# Side-chain swaps in a minibinder against UPF0102 protein G4N95_04805

The target was UPF0102 protein G4N95_04805, from Chloroflexota.

Target sequence: MVKTNRQKFGYWGEGVAGEYLIKKGYIILDRNVRTPYGEIDLIAQEANVKSSGLLIFVEVKTRKTNTYGFPEDAITAQKREHMISSAEFYLQEHANFSGDWRIDVISIRKVKESKSLEIIHFENAVSE

Starting binder: QSSVEEDSDGRRAIRIRISFREFIRDFASYLLSQLGPGASPEALRRVAAELRDADADIERDFQ

Every structure and outcome described here was predicted computationally, and none was tested in the laboratory.

## V4I/R25S

Neither V4, on the binder's first strand, nor R25, on its first helix, had a steady contact with the target. The variant ranked level with the starting design, which remained the template, the best design so far and the basis for the next swaps. I4 and S25 found no lasting partners either, which probably explained the indifference.

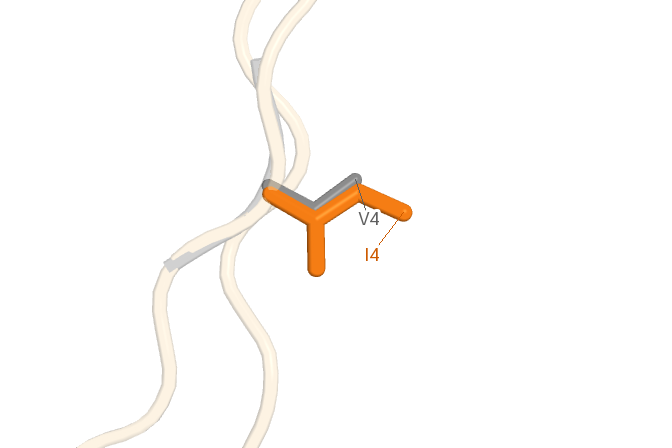
V4I, with the old side chain gray and the new one orange; target residues, blue in the close-ups, are too distant to appear here. Only one of the repeated predictions is pictured each time, with dashes for its possible hydrogen bonds; the text goes by what most predictions agree on, which may be fewer bonds.

## S3T/I18L/L35A

On the binder's second strand, I18 touched target L117 and I119 and shared a backbone hydrogen bond with L117, while binder S3 and L35 had no regular partners. The swaps were predicted to be harmless, but were not kept. L18 preserved the backbone bond and the contact with target I119, apparently enough to offset looser packing against L117.

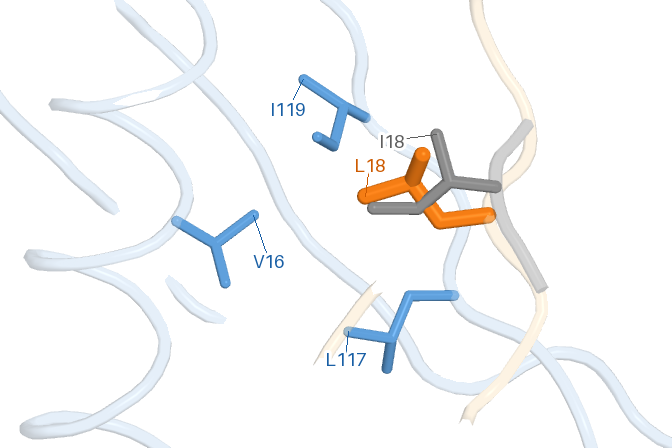
I18L beside target V16, L117 and I119.

## F23R/F27V/D61N

In the binder's first helix, F23 lay against target W12, V16 and L117, and F27 against W12 and G15. In its second helix, D61 formed a salt bridge with target K110. This variant ranked far lower and was dropped. It could not be placed reliably on the target. Putting arginine into a hydrophobic patch was a plausible cause, though the swaps were not separated.

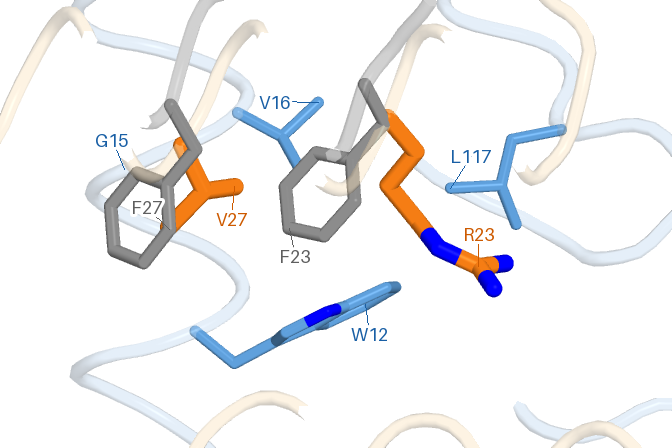
F23R/F27V with target W12, G15, V16 and L117.

## I14M/R15Q/A54K

Binder I14 paired its backbone with target H121 and touched E123, R15 lay across target I120 and formed a salt bridge with E118, and A54 sat against target W12. The variant was predicted to bind far worse, so the template stood. No dependable arrangement emerged from which to read contacts. Either the lost charge at position 15 or a long lysine crowding the tryptophan could have been responsible.

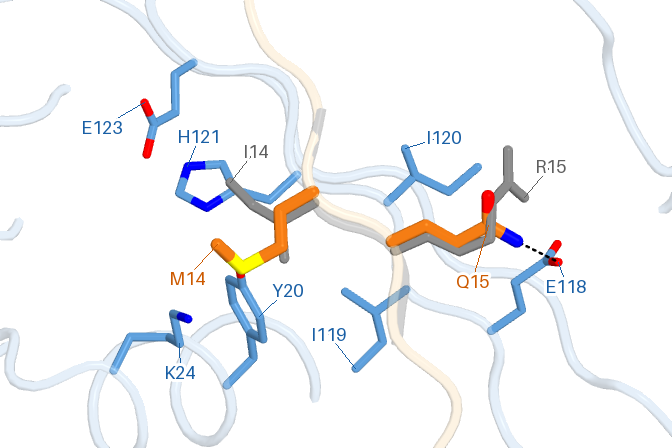
I14M/R15Q near target E118, I120, H121 and E123.

## S2E/S33R/D53E

Binder S2 and S33 had no steady partners, and D53 only grazed target W12. Together the swaps were predicted to be helpful, and this variant became the template. E2 formed a salt bridge with target K24, while R33 formed another with target E19 and leaned on I22. E53 merely brushed target R6 and Y11. The new charge pairs seemed the likeliest benefit, although no swap could be credited alone.

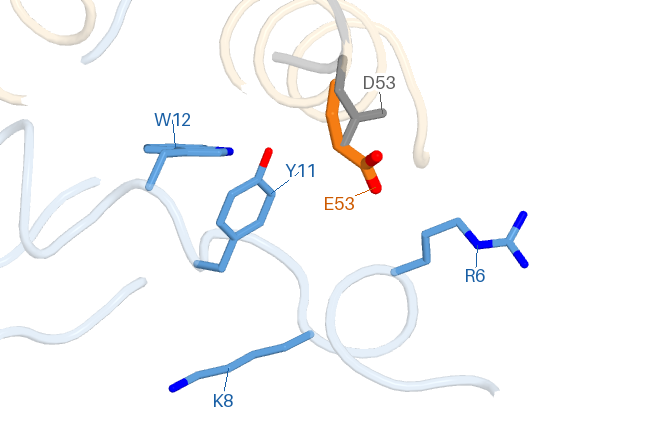
D53E among target R6, K8, Y11 and W12.

## E53L/I58N/D61N

In the binder's second helix, I58 contacted target W12, K110 and L117, whereas E53 just reached target R6 and Y11, and D61 just reached K110. The variant ranked lower and was set aside. N58 kept only glancing contact with target W12 and K110, L53 skimmed W12, and N61 rested on K110. Trading a well-seated hydrophobic side chain for an amide may have been the main cost.

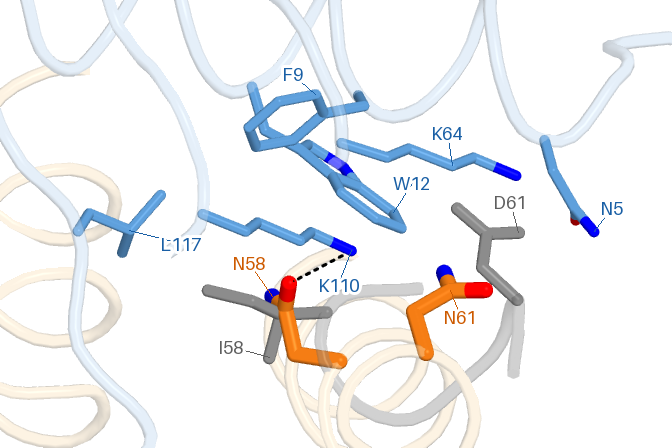
I58N/D61N near target W12, K110 and L117.

## R17Y/D26N

Binder R17 touched target V111 and formed a salt bridge with E118, close to the positive R109. Binder D26 likewise paired with target K23 while lying against the negative E19. The ranking hardly moved, and the template stayed. Y17 and N26 made hydrogen bonds to target E118 and K23, respectively. Each swap removed both an attraction and a repulsion, which may have cancelled.

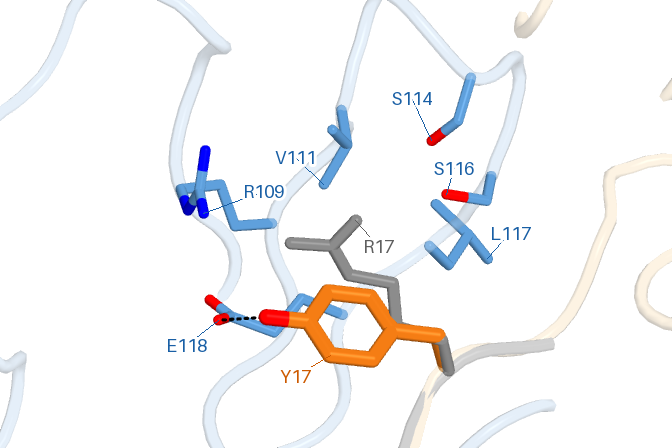
R17Y with target R109, V111 and E118.

## R15P/F27L

Binder R15 had its salt bridge to target E118 and its contact with I120, while F27 covered target W12 and G15. The pair was predicted to be harmful and was not adopted. P15 scarcely reached target I119 and I120, and L27 retained W12. Proline could supply no salt bridge and generally fits strands poorly, so suspicion fell on position 15.

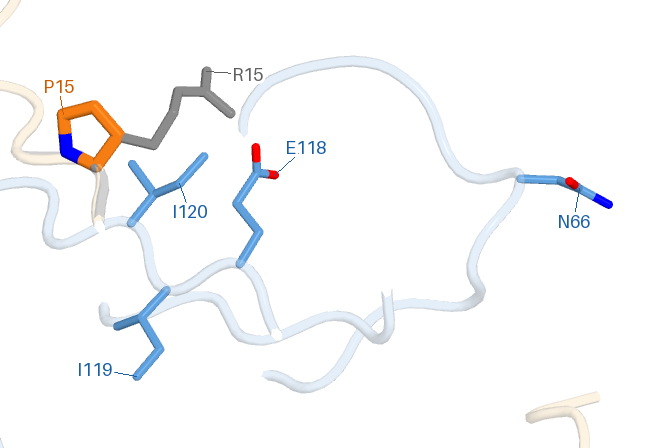
R15P beside target E118, I119 and I120.

## F27L

Binder F27, lying on target W12 and G15, was now replaced alone. This variant ranked higher and became the template, which also implicated proline in the previous loss. L27 still touched target W12, and neighbouring binder residues gained contacts, D26 with target V16 and Y30 with I22. The smaller hydrophobic side chain probably let the two helices settle together more comfortably.

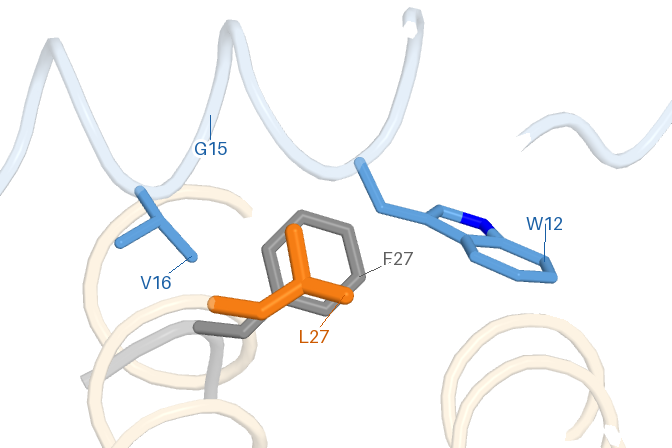
F27L facing target W12, G15 and V16.

## I14H/Q34E

Binder I14 lay along target H121 and E123, and Q34 touched target R31. The variant was neither superior nor inferior by the score, and was not retained. H14 kept the backbone pairing and added a hydrogen bond to target E123, while E34 formed a salt bridge with R31. These polar contacts may only have repaid the cost of displacing water.

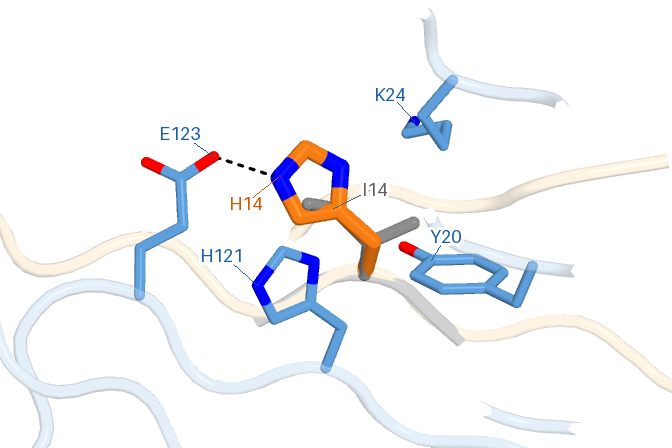
I14H with target Y20, K24, H121 and E123.

## R15V/Q34Y

Before these swaps, binder R15 engaged target E118 and I120, and Q34 met target R31. The variant ranked worse, leaving the template unchanged. V15 touched the same residues without the salt bridge, Y34 hydrogen-bonded to target R31, and binder I14 lost its packing against H121 and E123. As with proline, giving up the arginine was a reasonable suspect, though Y34 could not be cleared.

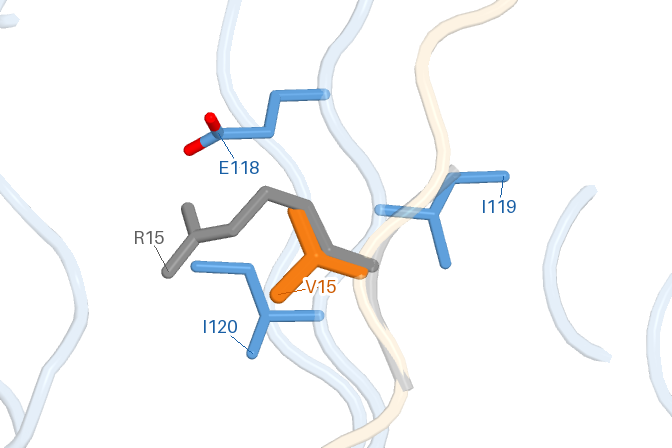
R15V against target E118, I119 and I120.

## F23V/Y30A/L31M

Binder F23 nestled among target F9, W12, V16 and L117. Binder Y30 covered target G15, G18, E19 and I22 and hydrogen-bonded to R31, while L31 only grazed Y11. Predicted binding was worse, and the swaps were discarded. V23 reached only target L117, A30 only E19, and M31 nothing consistently. Removing both rings probably left too much of the target helix uncovered.

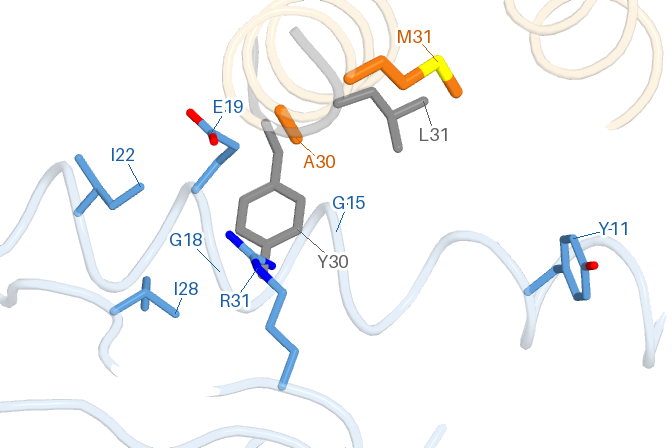
Y30A/L31M near target Y11, G15, G18, E19, I22 and R31.

## R17Y

In this template, binder R17 touched target V111 and S116, hydrogen-bonded to S114 and formed a salt bridge with E118. On its own, tyrosine was predicted to be harmless, though it was not carried forward. Y17 kept contact with target V111 and hydrogen-bonded to E118, suggesting that this position did not need a positive charge.

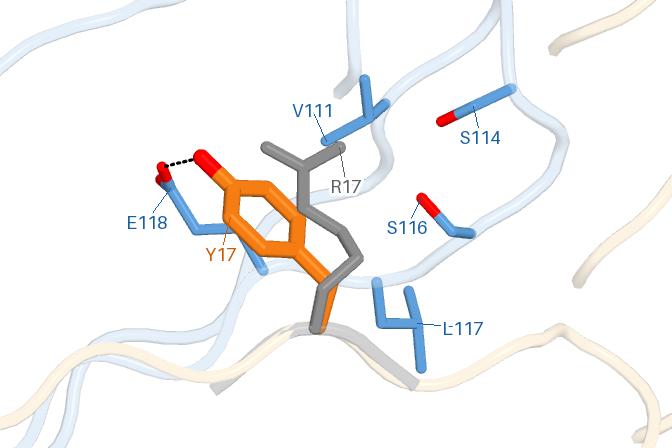
R17Y among target V111, S114, S116 and E118.

## L27F/Y30F

Binder L27 touched target W12, and Y30 lay along the target helix with its hydrogen bond to R31. The variant was inferior by the score, so the template held. F27 contacted target Y11 and W12. F30 kept target G15 and G18 and touched R31, but lost the hydrogen bond along with E19 and I22. Undoing the helpful leucine swap could have explained the drop, leaving the hydroxyl's value uncertain.

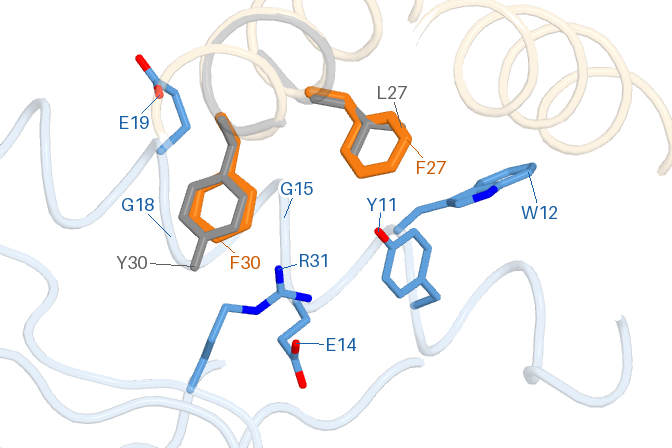
L27F/Y30F with target Y11, W12, G15, G18 and R31.

## A54S

Binder A54 presented its methyl group to target W12. With serine there, the design ranked far lower, and alanine stayed. S54 still touched the tryptophan, but binder D26 lost target V16 and S29 lost E19. A hydroxyl may have been poorly tolerated in that snug, nonpolar spot, consistent with the earlier variant containing A54K. Still, the contacts did not fully explain so large a fall.

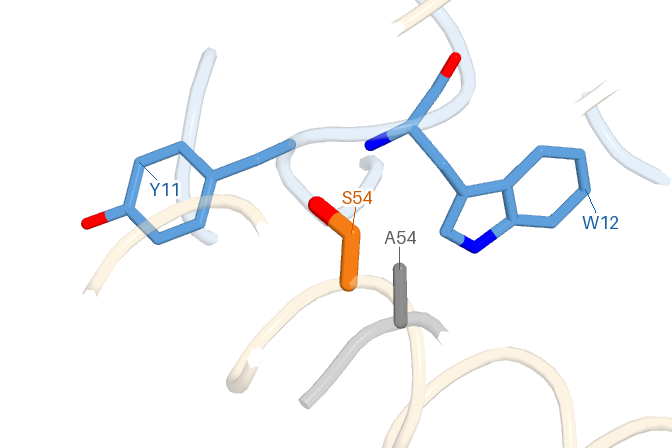
A54S beside target Y11 and W12.

## R17K/D26L

Binder R17 contacted target V111, S114, S116 and E118, while D26 lay against target V16 and E19 and paired with K23. The variant was predicted to bind better and became the template. K17 touched only target S116, and L26 kept V16 and E19, so both salt bridges were gone. Nearby, binder L27 gained target V16 and S29 hydrogen-bonded to E19. Leucine plausibly suited the valine and relieved repulsion from the glutamate, but it was not tested alone.

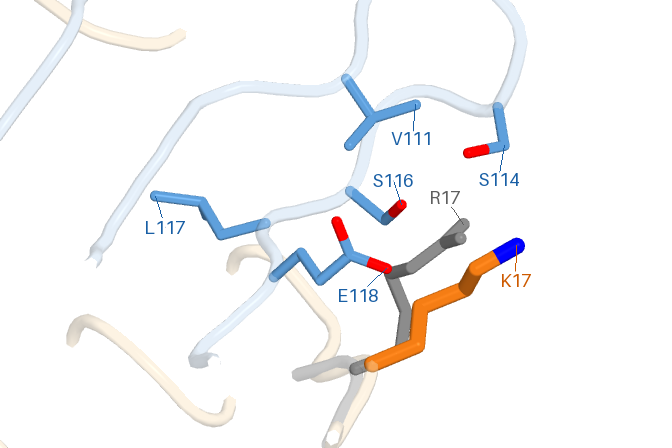
R17K near target V111, S114, S116 and E118.

## A13T/K17S/L27Y

Binder A13 touched target F122, K17 touched S116, and L27 met target W12 and V16. The combination ranked worse and was left behind. T13 and Y27 kept those partners, but S17 made only faint contacts, and binder R15 lost its salt bridge to target E118. That loss, or the return of a bulky ring at position 27, might have accounted for the result.

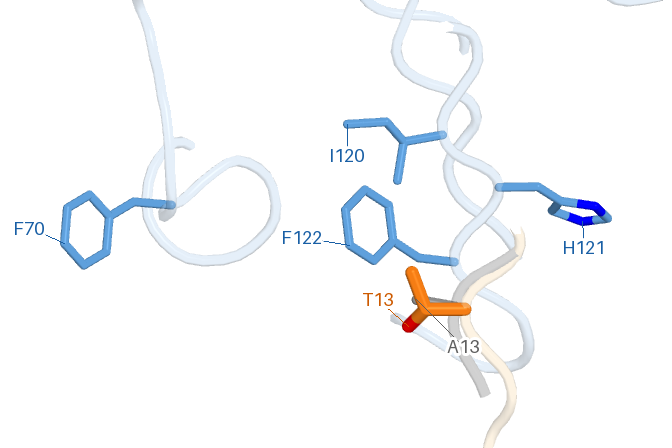
A13T with target F70, I120, H121 and F122.

## K17R/F62L

Binder K17 rested on target S116, and F62 spread across target K110, V111, K112, K115 and S116. The variant ranked about the same, and the template was retained. R17 touched only target S116 and L62 only K115, while new contacts from binder F20 and I58 perhaps compensated. Restoring arginine at no evident cost hinted that D26L had driven the earlier gain.

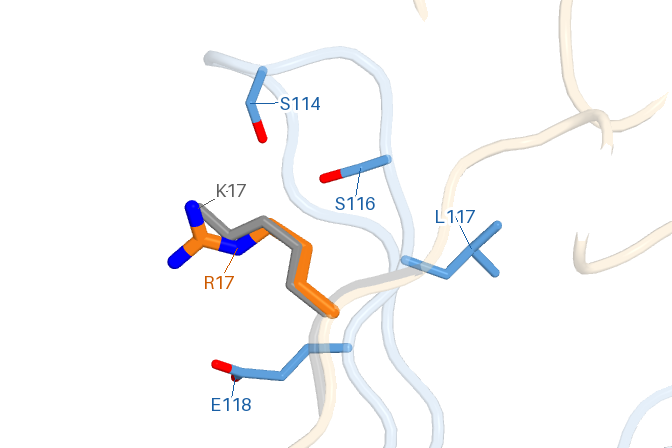
K17R beside target S114, S116, L117 and E118.

## The final design and what the target favored

The best design carried S2E/R17K/D26L/F27L/S33R/D53E. It ranked far higher than the start, and its interface was predicted with confidence.

Final binder: QESVEEDSDGRRAIRIKISFREFIRLLASYLLRQLGPGASPEALRRVAAELREADADIERDFQ

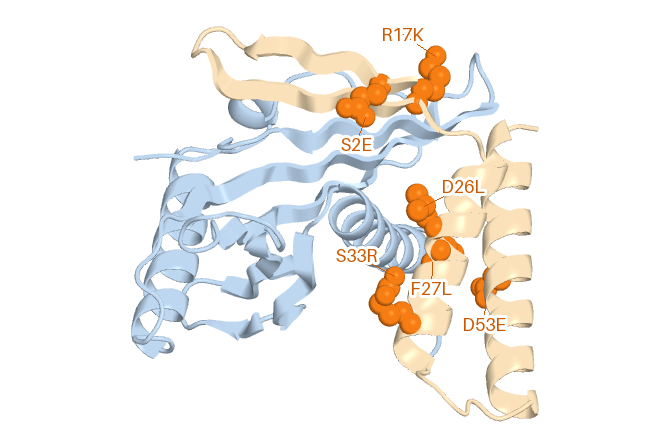
The whole final complex, with the target pale blue, the binder pale orange and side chains that differ from the start as orange spheres.

The predictions favored a binder strand paired with the target's, through backbone hydrogen bonds from binder positions 12, 14, 16 and 18 to target E123, H121, I119 and L117. Side chains at binder positions 14, 17 and 18 had some latitude. Arginine at 15, reaching target E118, appeared worth keeping, since every variant replacing it ranked lower, although each carried other swaps.

Against the target helix bearing W12 and V16, the predictions favored hydrophobic side chains of suitable size on the binder: leucine at 27, alanine at 54 and, on evidence from combined swaps, leucine at 26 and aromatic rings at 23 and 30. At the margins, binder E2 and R33 complemented target K24 and E19 in a favored combination, though extra polar contacts did not always help.

The clearest thing to avoid, by these predictions, was a larger, polar residue at binder position 54. Proline at 15, a charged or small residue at 23, a ring at 27 and a polar residue at 58 also went with lower rankings.